Ranking minibinder variants against a Nematocida protein

A methionine sits amid the largely nonpolar helical site on the target, a FAD/NAD(P)-binding domain-containing protein from Nematocida. A 63-residue minibinder covers this site with its first and third helices and a trailing loop. All structures and binding outcomes here are computed, not measured.

Target sequence: MKVFDIVIIGRNISAMTAAIYAAMSKSNTLYISPPTEKGQVTGVNKYVGYLSGDYENFRMSTYKQLKKFDIPESDFPVERIMVEDEYLRIFTDEEILAKTVIISTDDVLEKVEGDNNSKMIFKCGNLINNQTEMIALAGTGCMAAMDARTFISEHK

Starting binder: SDEDEDMRFFLTMTKIAVQAFMYGEPTPENMRAYREMSPEQQRQVLAAIERFTALIPDRGRKR

The two are predicted to dock like this:
């Protein structure tokens, strides 16, 4: 049974950005990209260069950056997330223990059993004030990763 | 590639905006990165800081 510091769940920009910054912090990080809601995105064309195009191209470019960190990945569905005293237990094709989890969509958040307001759960993306603008989606992912890292540091 | 460089800039811009929001001031690392950017990139970073701050409520005011 594997134990991770930070598990990020999602296929969107906020989740991938969270995973990038979690991996940069050298935390033991797992990225799970299950089938899930994509969420709403606006403001893609507000950023110079590449970003004048398709959201999928932007998402793929973000994923290429994430791949450079060579962290473990899974794309199996997440069936349940149980809040335990010191860990979250995540049920996919196997059981995964996490000190923290970062969630970016309602459909994944609905899989949480027990205290879905646990301090071990960090939210990003569309879950933050229904944000859809690209800088907010990416930024809240980055913020969630930093907050999860801080939580782990404070709860050794 | 141009796409890789654009994405690295976007991610750097995002990190700077988040850290400015969280800490109120640039870190020394962020300040060095900012100084090495073009004037156009610098304008984008400042706009990103302003936009992120406007979109994301203060942590203490949300509830």
């Amino acid at each position: 049974m594997k134990v991770f510091d930070i598990v990020i769940i999602g296929r969107n920009i906020s989740a991938m950005t969270a995973a990038i910054y979690a991996a940069m912090s050298k935390s033991n990080t797992l990225y799970i990209s299950p089938p899930t809601e994509k969420g709403q995105v606006t403001g893609v064309n507000k950023y110079v260069g590449y970003l004048s195009g398709d959201y999928e191209n932007f998402r793929m470019s973000t994923y290429k950056q994430l791949k450079k960190f060579d962290i473990p990945e899974s794309d199996f569905p997440v069936e349940r997330i149980m809040v335990e005293d010191e860990y979250l237990r995540i049920f996919t094709d196997e059981e995964i223990l996490a000190k923290t989890v970062i969630i970016s969509t309602d459909d994944v958040l609905e899989k949480v059993e027990g205290d879905n307001n646990s301090k071990m759960i960090f939210k990003c993306g569309n879950l933050i004030n229904n944000q859809t603008e690209m800088i907010a989606l990416a930024g809240t992912g980055c913020m969630a990763a930093m907050d999860a890292r801080t939580f782990i540091s404070e709860h050794k | 590639s141009d796409e890789d460089e654009d994405m690295r800039f976007f991610l750097t811009m995002t990190k700077i905006a988040v850290q400015a929001f969280m800490y109120g001031e640039p870190t020394p690392e962020n300040m060095r990165a900012y100084r090495e950017m073009s004037p156009e990139q610098q304008r984008q970073v400042l706009a990103a800081i302003e936009r992120f701050t406007a979109l994301i409520p203060d942590r203490g005011r949300k509830r």

In the binder's third helix, Q44 rests on target V48, R51 pairs with target E133 near K46, and F52 covers target I135, A136 and G139. How should Q44Y+R51H+F52V rank against the start? Far below it in predicted binding, with no reliable placement. Losing the aromatic ring or the salt bridge could be responsible, but the effects cannot be separated.

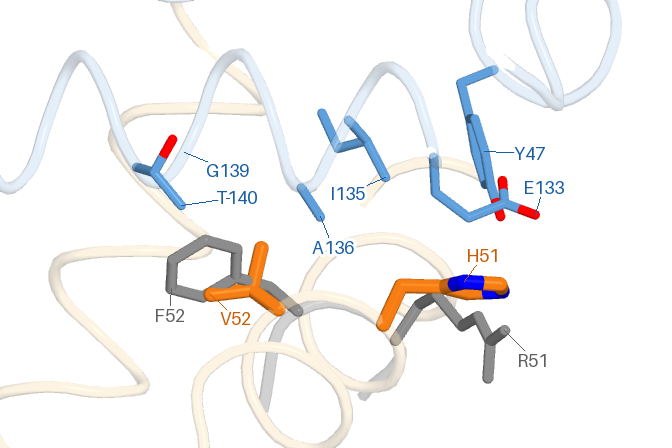
R51H and F52V near target E133, I135, A136 and G139, with old side chains gray, new ones orange and target residues blue. Only one of the repeated predictions is pictured each time, with dashes for its possible hydrogen bonds; the text follows the consensus of the predictions, so the two can differ.

In the first helix, binder D4 grazes target Q65 and K68, while V18 nestles among target G139, C142, M143 and M146. Does D4S+V18T+F52W make a better binder? No, a far worse one is predicted, with no settled pose. Threonine's hydroxyl may suit the greasy patch poorly, and tryptophan may be too bulky.

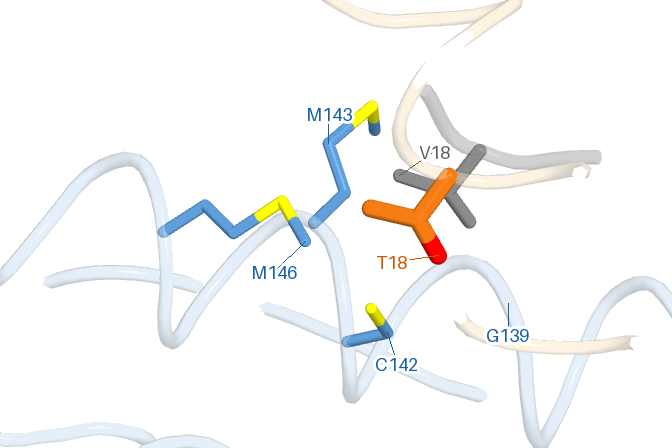
V18T laid onto the earlier pose, with target G139, C142, M143 and M146.

Binder Q19 lies against target M146. How would Q19I change engagement? It greatly weakens modelled engagement, leaving the binder's position uncertain. The old contact does not explain so large a loss.

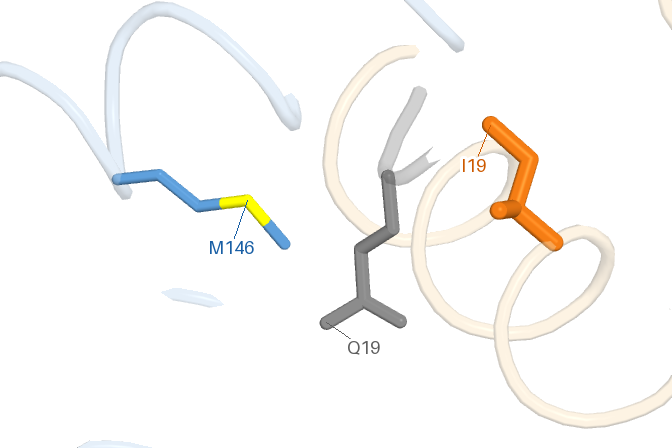
Q19I laid onto the earlier pose, beside target M146.

Does D4S alone, at the light contact with target Q65 and K68, bind more tightly or more loosely? Far more loosely, by prediction, and without a dependable pose. A negative charge near K68 may matter, and this replacement could by itself account for the second round's result.

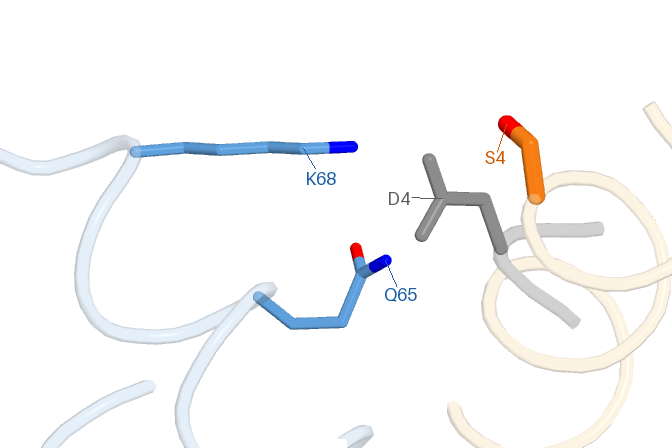
D4S laid onto the earlier pose, with target Q65 and K68.

Along the first helix, E3 brushes target S61 and K64, M7 contacts target F58, S61, T62 and Q65, and M22 lies on target M143 and M146. Does E3D+M7Q+M22R raise predicted binding? It does, and this becomes the best design so far. D3 skims target Y50, Q7 keeps the old contacts and hydrogen-bonds to target Y50 and T62, and R22 forms a salt bridge with target D147. Binder Y23 also takes over from Q19 against target M146. The new polar pairings plausibly contribute, though this round isolates none.

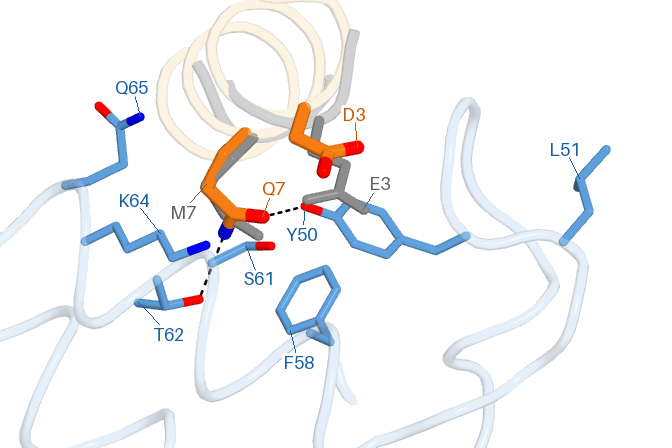
M7Q and E3D, with target Y50, F58, S61, T62 and Q65.

R22M restores methionine where arginine pairs with target D147. Where should it rank against the best design so far? Far below in predicted binding, with no trustworthy placement. This single replacement shows that the design relies on R22, probably for its salt bridge, and arginine stays.

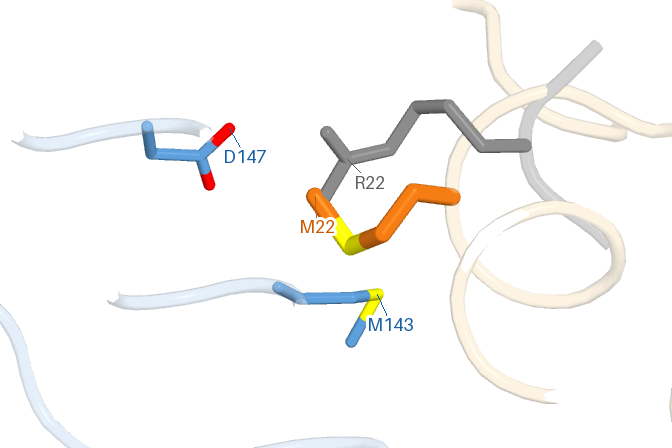
R22M laid onto the earlier pose, with target M143 and D147.

Binder E40, in the third helix, just reaches target V48. Does E40D improve the binder? No, predicted binding is about the same, and E40 stays. The shorter acid has no lasting contact, and binder Q7 loses its hydrogen bond to target Y50, suggesting that neither interaction counts for much.

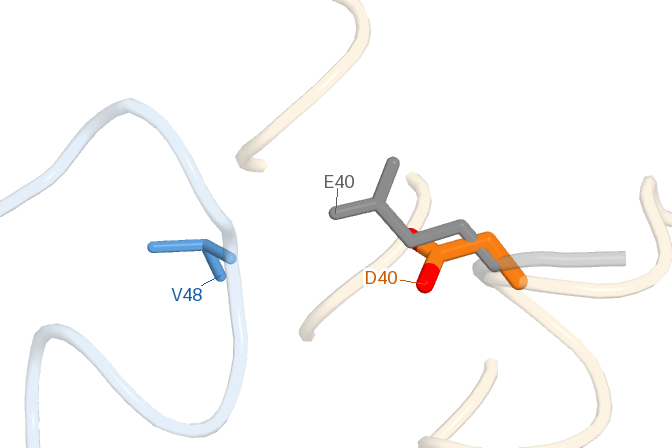
E40D near target V48.

Binder Q19 now has no stable partner on the target. What does Q19E do to engagement? It strengthens modelled engagement and is carried forward. E19 has no stable partner either, and binder Q44 loses interactions with target Y47 and V48, so the contacts leave the gain unexplained.

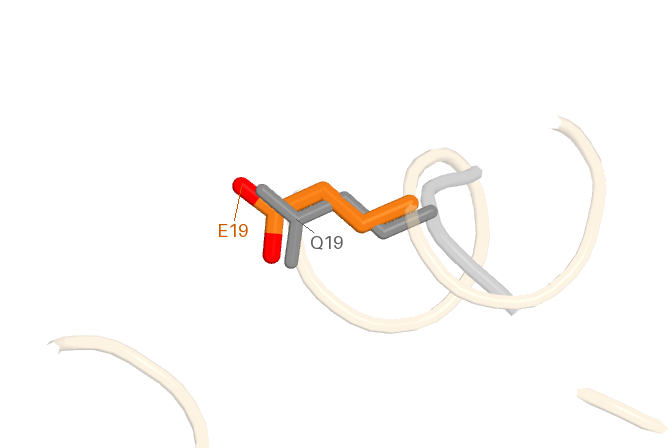
Q19E, with no target residue close enough to draw.

Binder D3 grazes target S61, R22 pairs with target D147, and F52 covers target I135, A136, G139 and M143. Is D3E+R22M+F52I a tighter or looser binder? Much looser, the prediction says, and its pose is unresolved. R22M is already damaging alone, so the other replacements cannot be judged.

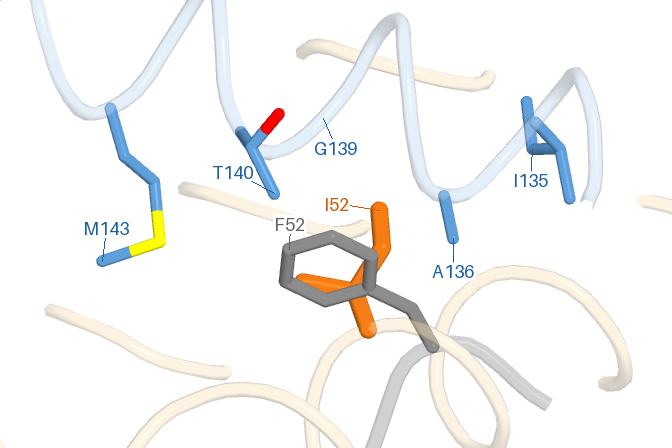
F52I, with target I135, A136, G139 and M143.

G60, in the binder's trailing loop, makes no regular target contact. Does G60Y increase computed binding? It does, and joins the best design so far. Y60 settles against target I128, probably extending the nonpolar interface where glycine has no side chain to offer.

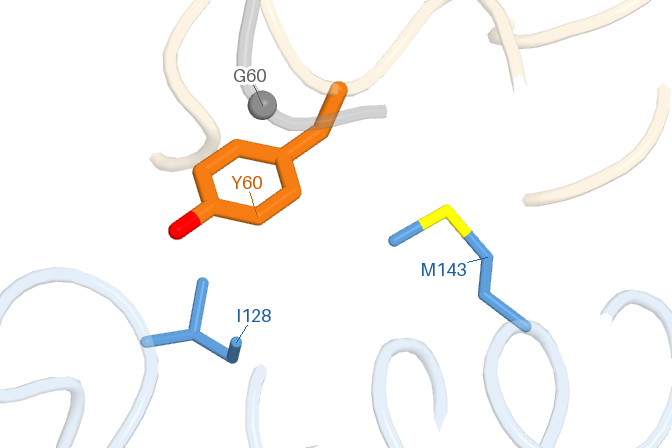
G60Y, with target I128 and M143.

Binder Q7 touches target F58, S61, T62 and Q65 and hydrogen-bonds to T62. How should Q7V rank? About level in predicted binding, so Q7 remains. Valine meets the same residues without the hydrogen bond, suggesting that the bond is dispensable or offset by nonpolar contact.

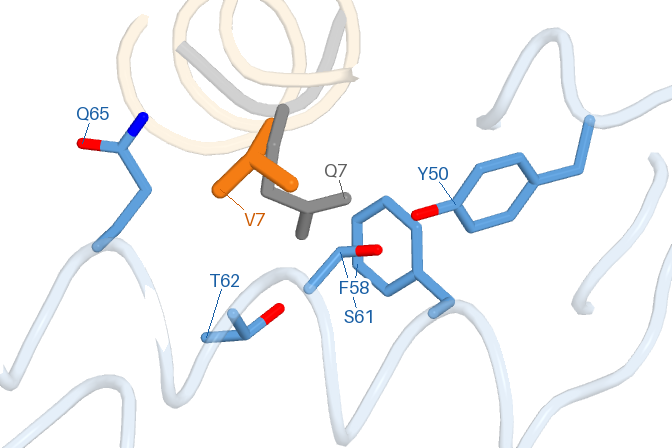
Q7V, with target F58, S61, T62 and Q65.

Binder D6, in the first helix, lightly touches target Y50. Does D6L make a better binder? No, it is predicted to be much the same and is not kept. Leucine lies against target G49 and Y50, but binder Q7 loses packing with target T62 and L11 shifts its contacts, so gains and losses may cancel.

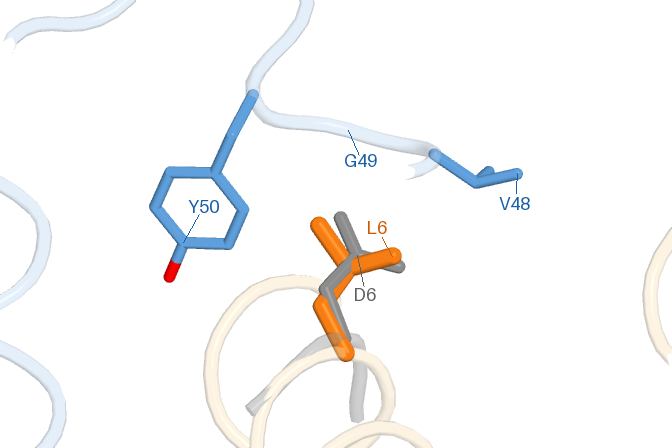
D6L, with target V48, G49 and Y50.

Binder Q44 rests on target V48. How would Q44F alter engagement? It leaves modelled engagement essentially unchanged, and Q44 stays. The ring meets target G49 instead, apparently trading one loop contact for another.

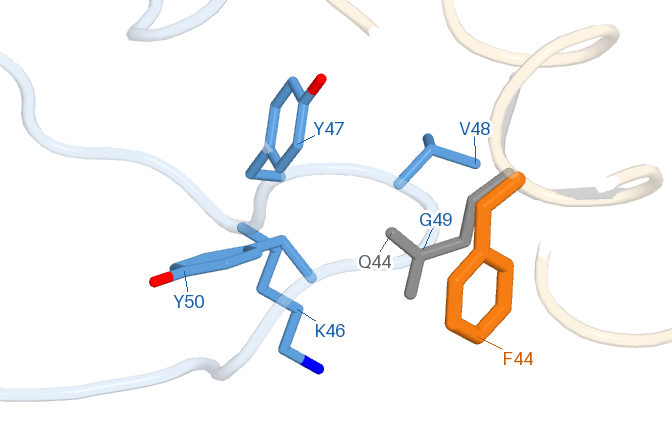
Q44F, with target Y47, V48, G49 and Y50.

In the binder's loop, I56 sits against target Q131 and T140. Does I56E tighten or loosen binding? It is expected to loosen it greatly and is dropped. Glutamate holds no steady contact, although binder Y60 now reaches target M143. A charged group probably cannot fill the spot that isoleucine's hydrocarbon occupies.

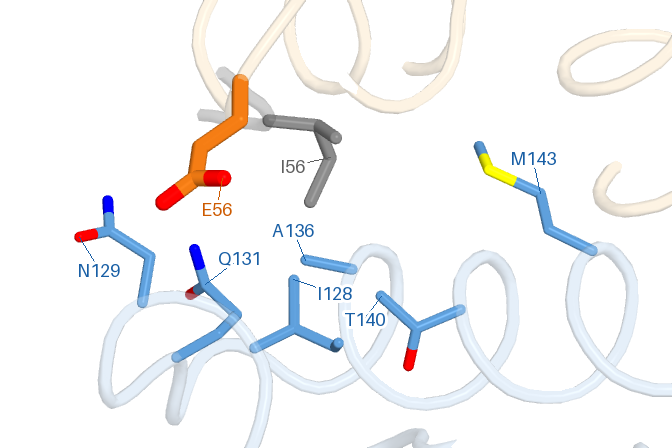
I56E, with target Q131, T140 and M143.

Binder L11 contacts target I20 and Q65 and makes a backbone hydrogen bond to target Y21, while A48 and F52 both meet target I135. Does L11F+A48I+F52T raise binding? No, predicted binding falls sharply, and none is kept. F11 contacts target T17, I20, Y21 and T62, and I48 still meets I135, but T52 only grazes I135 and gives up target A136, G139 and M143. Losing that coverage is a plausible cause, though crowding by the two larger residues is also possible.

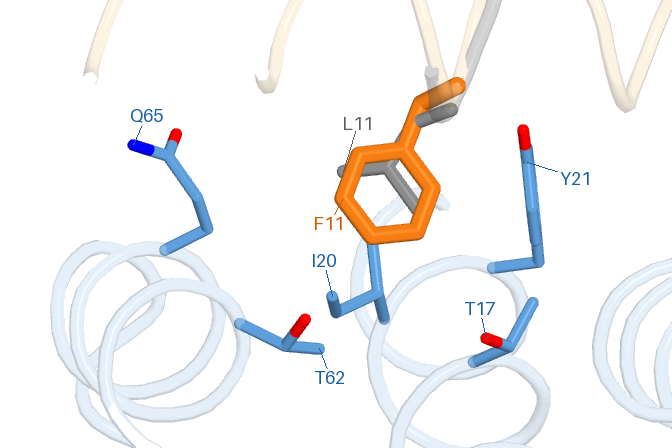
L11F, with target T17, I20, Y21 and T62.

The binder's terminal R63 makes glancing contact with target D147. Where does R63H rank? Level with the best design so far in computed binding, so R63 stays. Histidine finds no lasting partner, probably at little cost because binder R22 already pairs with D147.

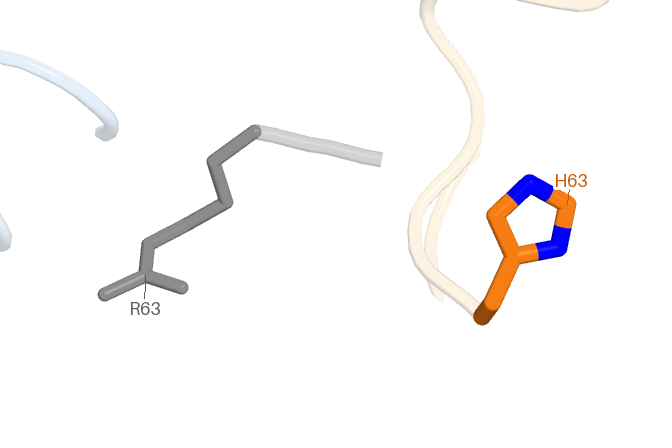
R63H, with the old binder laid onto the new pose and no target residue close enough to draw.

Binder K15, in the first helix, stretches across target Y21, C142 and M146. Does K15L improve the binder? No, the prediction is about the same, and K15 stays. Leucine retains only the Y21 contact, suggesting that lysine's charge and reach are not essential.

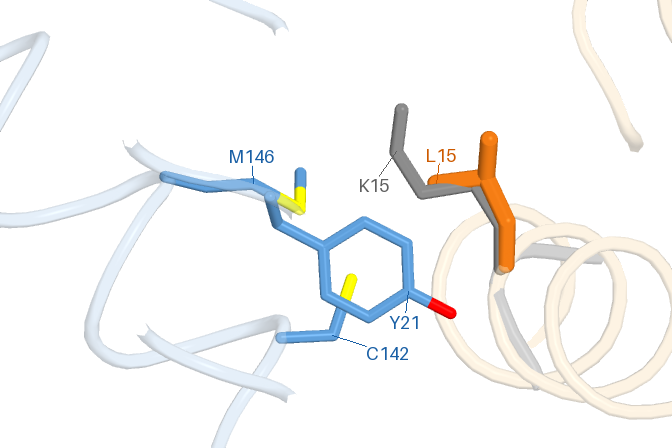
K15L, with target Y21, C142 and M146.

The best design overall carries E3D+M7Q+Q19E+M22R+G60Y. It ranks far above the start in predicted binding, and its interface is modelled with confidence.

Final binder: SDDDEDQRFFLTMTKIAVEAFRYGEPTPENMRAYREMSPEQQRQVLAAIERFTALIPDRYRKR

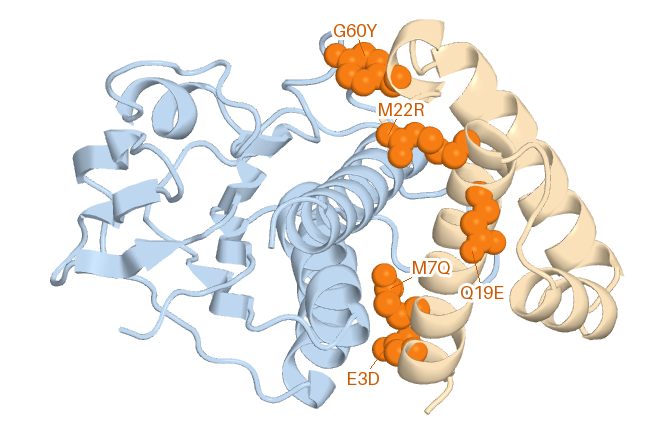
The final complex, with the target pale blue, the binder pale orange and side chains that differ from the start as orange spheres.

The predictions favor a nonpolar core against the target helix spanning M134 to M146, supplied by binder F10, V18, F21 and F52. Every variant replacing F52 fares far worse, although always alongside other replacements, so keeping phenylalanine is the cautious choice. In the binder's loop, they favor a hydrophobic residue at 56 and tyrosine at 60 to reach target I128.

Around that core, they favor complementary charges, with binder R22 facing target D147 and binder D4 facing target K68, where the final model shows a salt bridge. Glutamate is preferred at binder position 19, for unclear reasons. Position 7 accepts glutamine or valine, and positions 6, 15, 40, 44 and 63 tolerate the single replacements tried. The predictions argue against serine at 4, isoleucine at 19, a return to methionine at 22, and an acid at 56.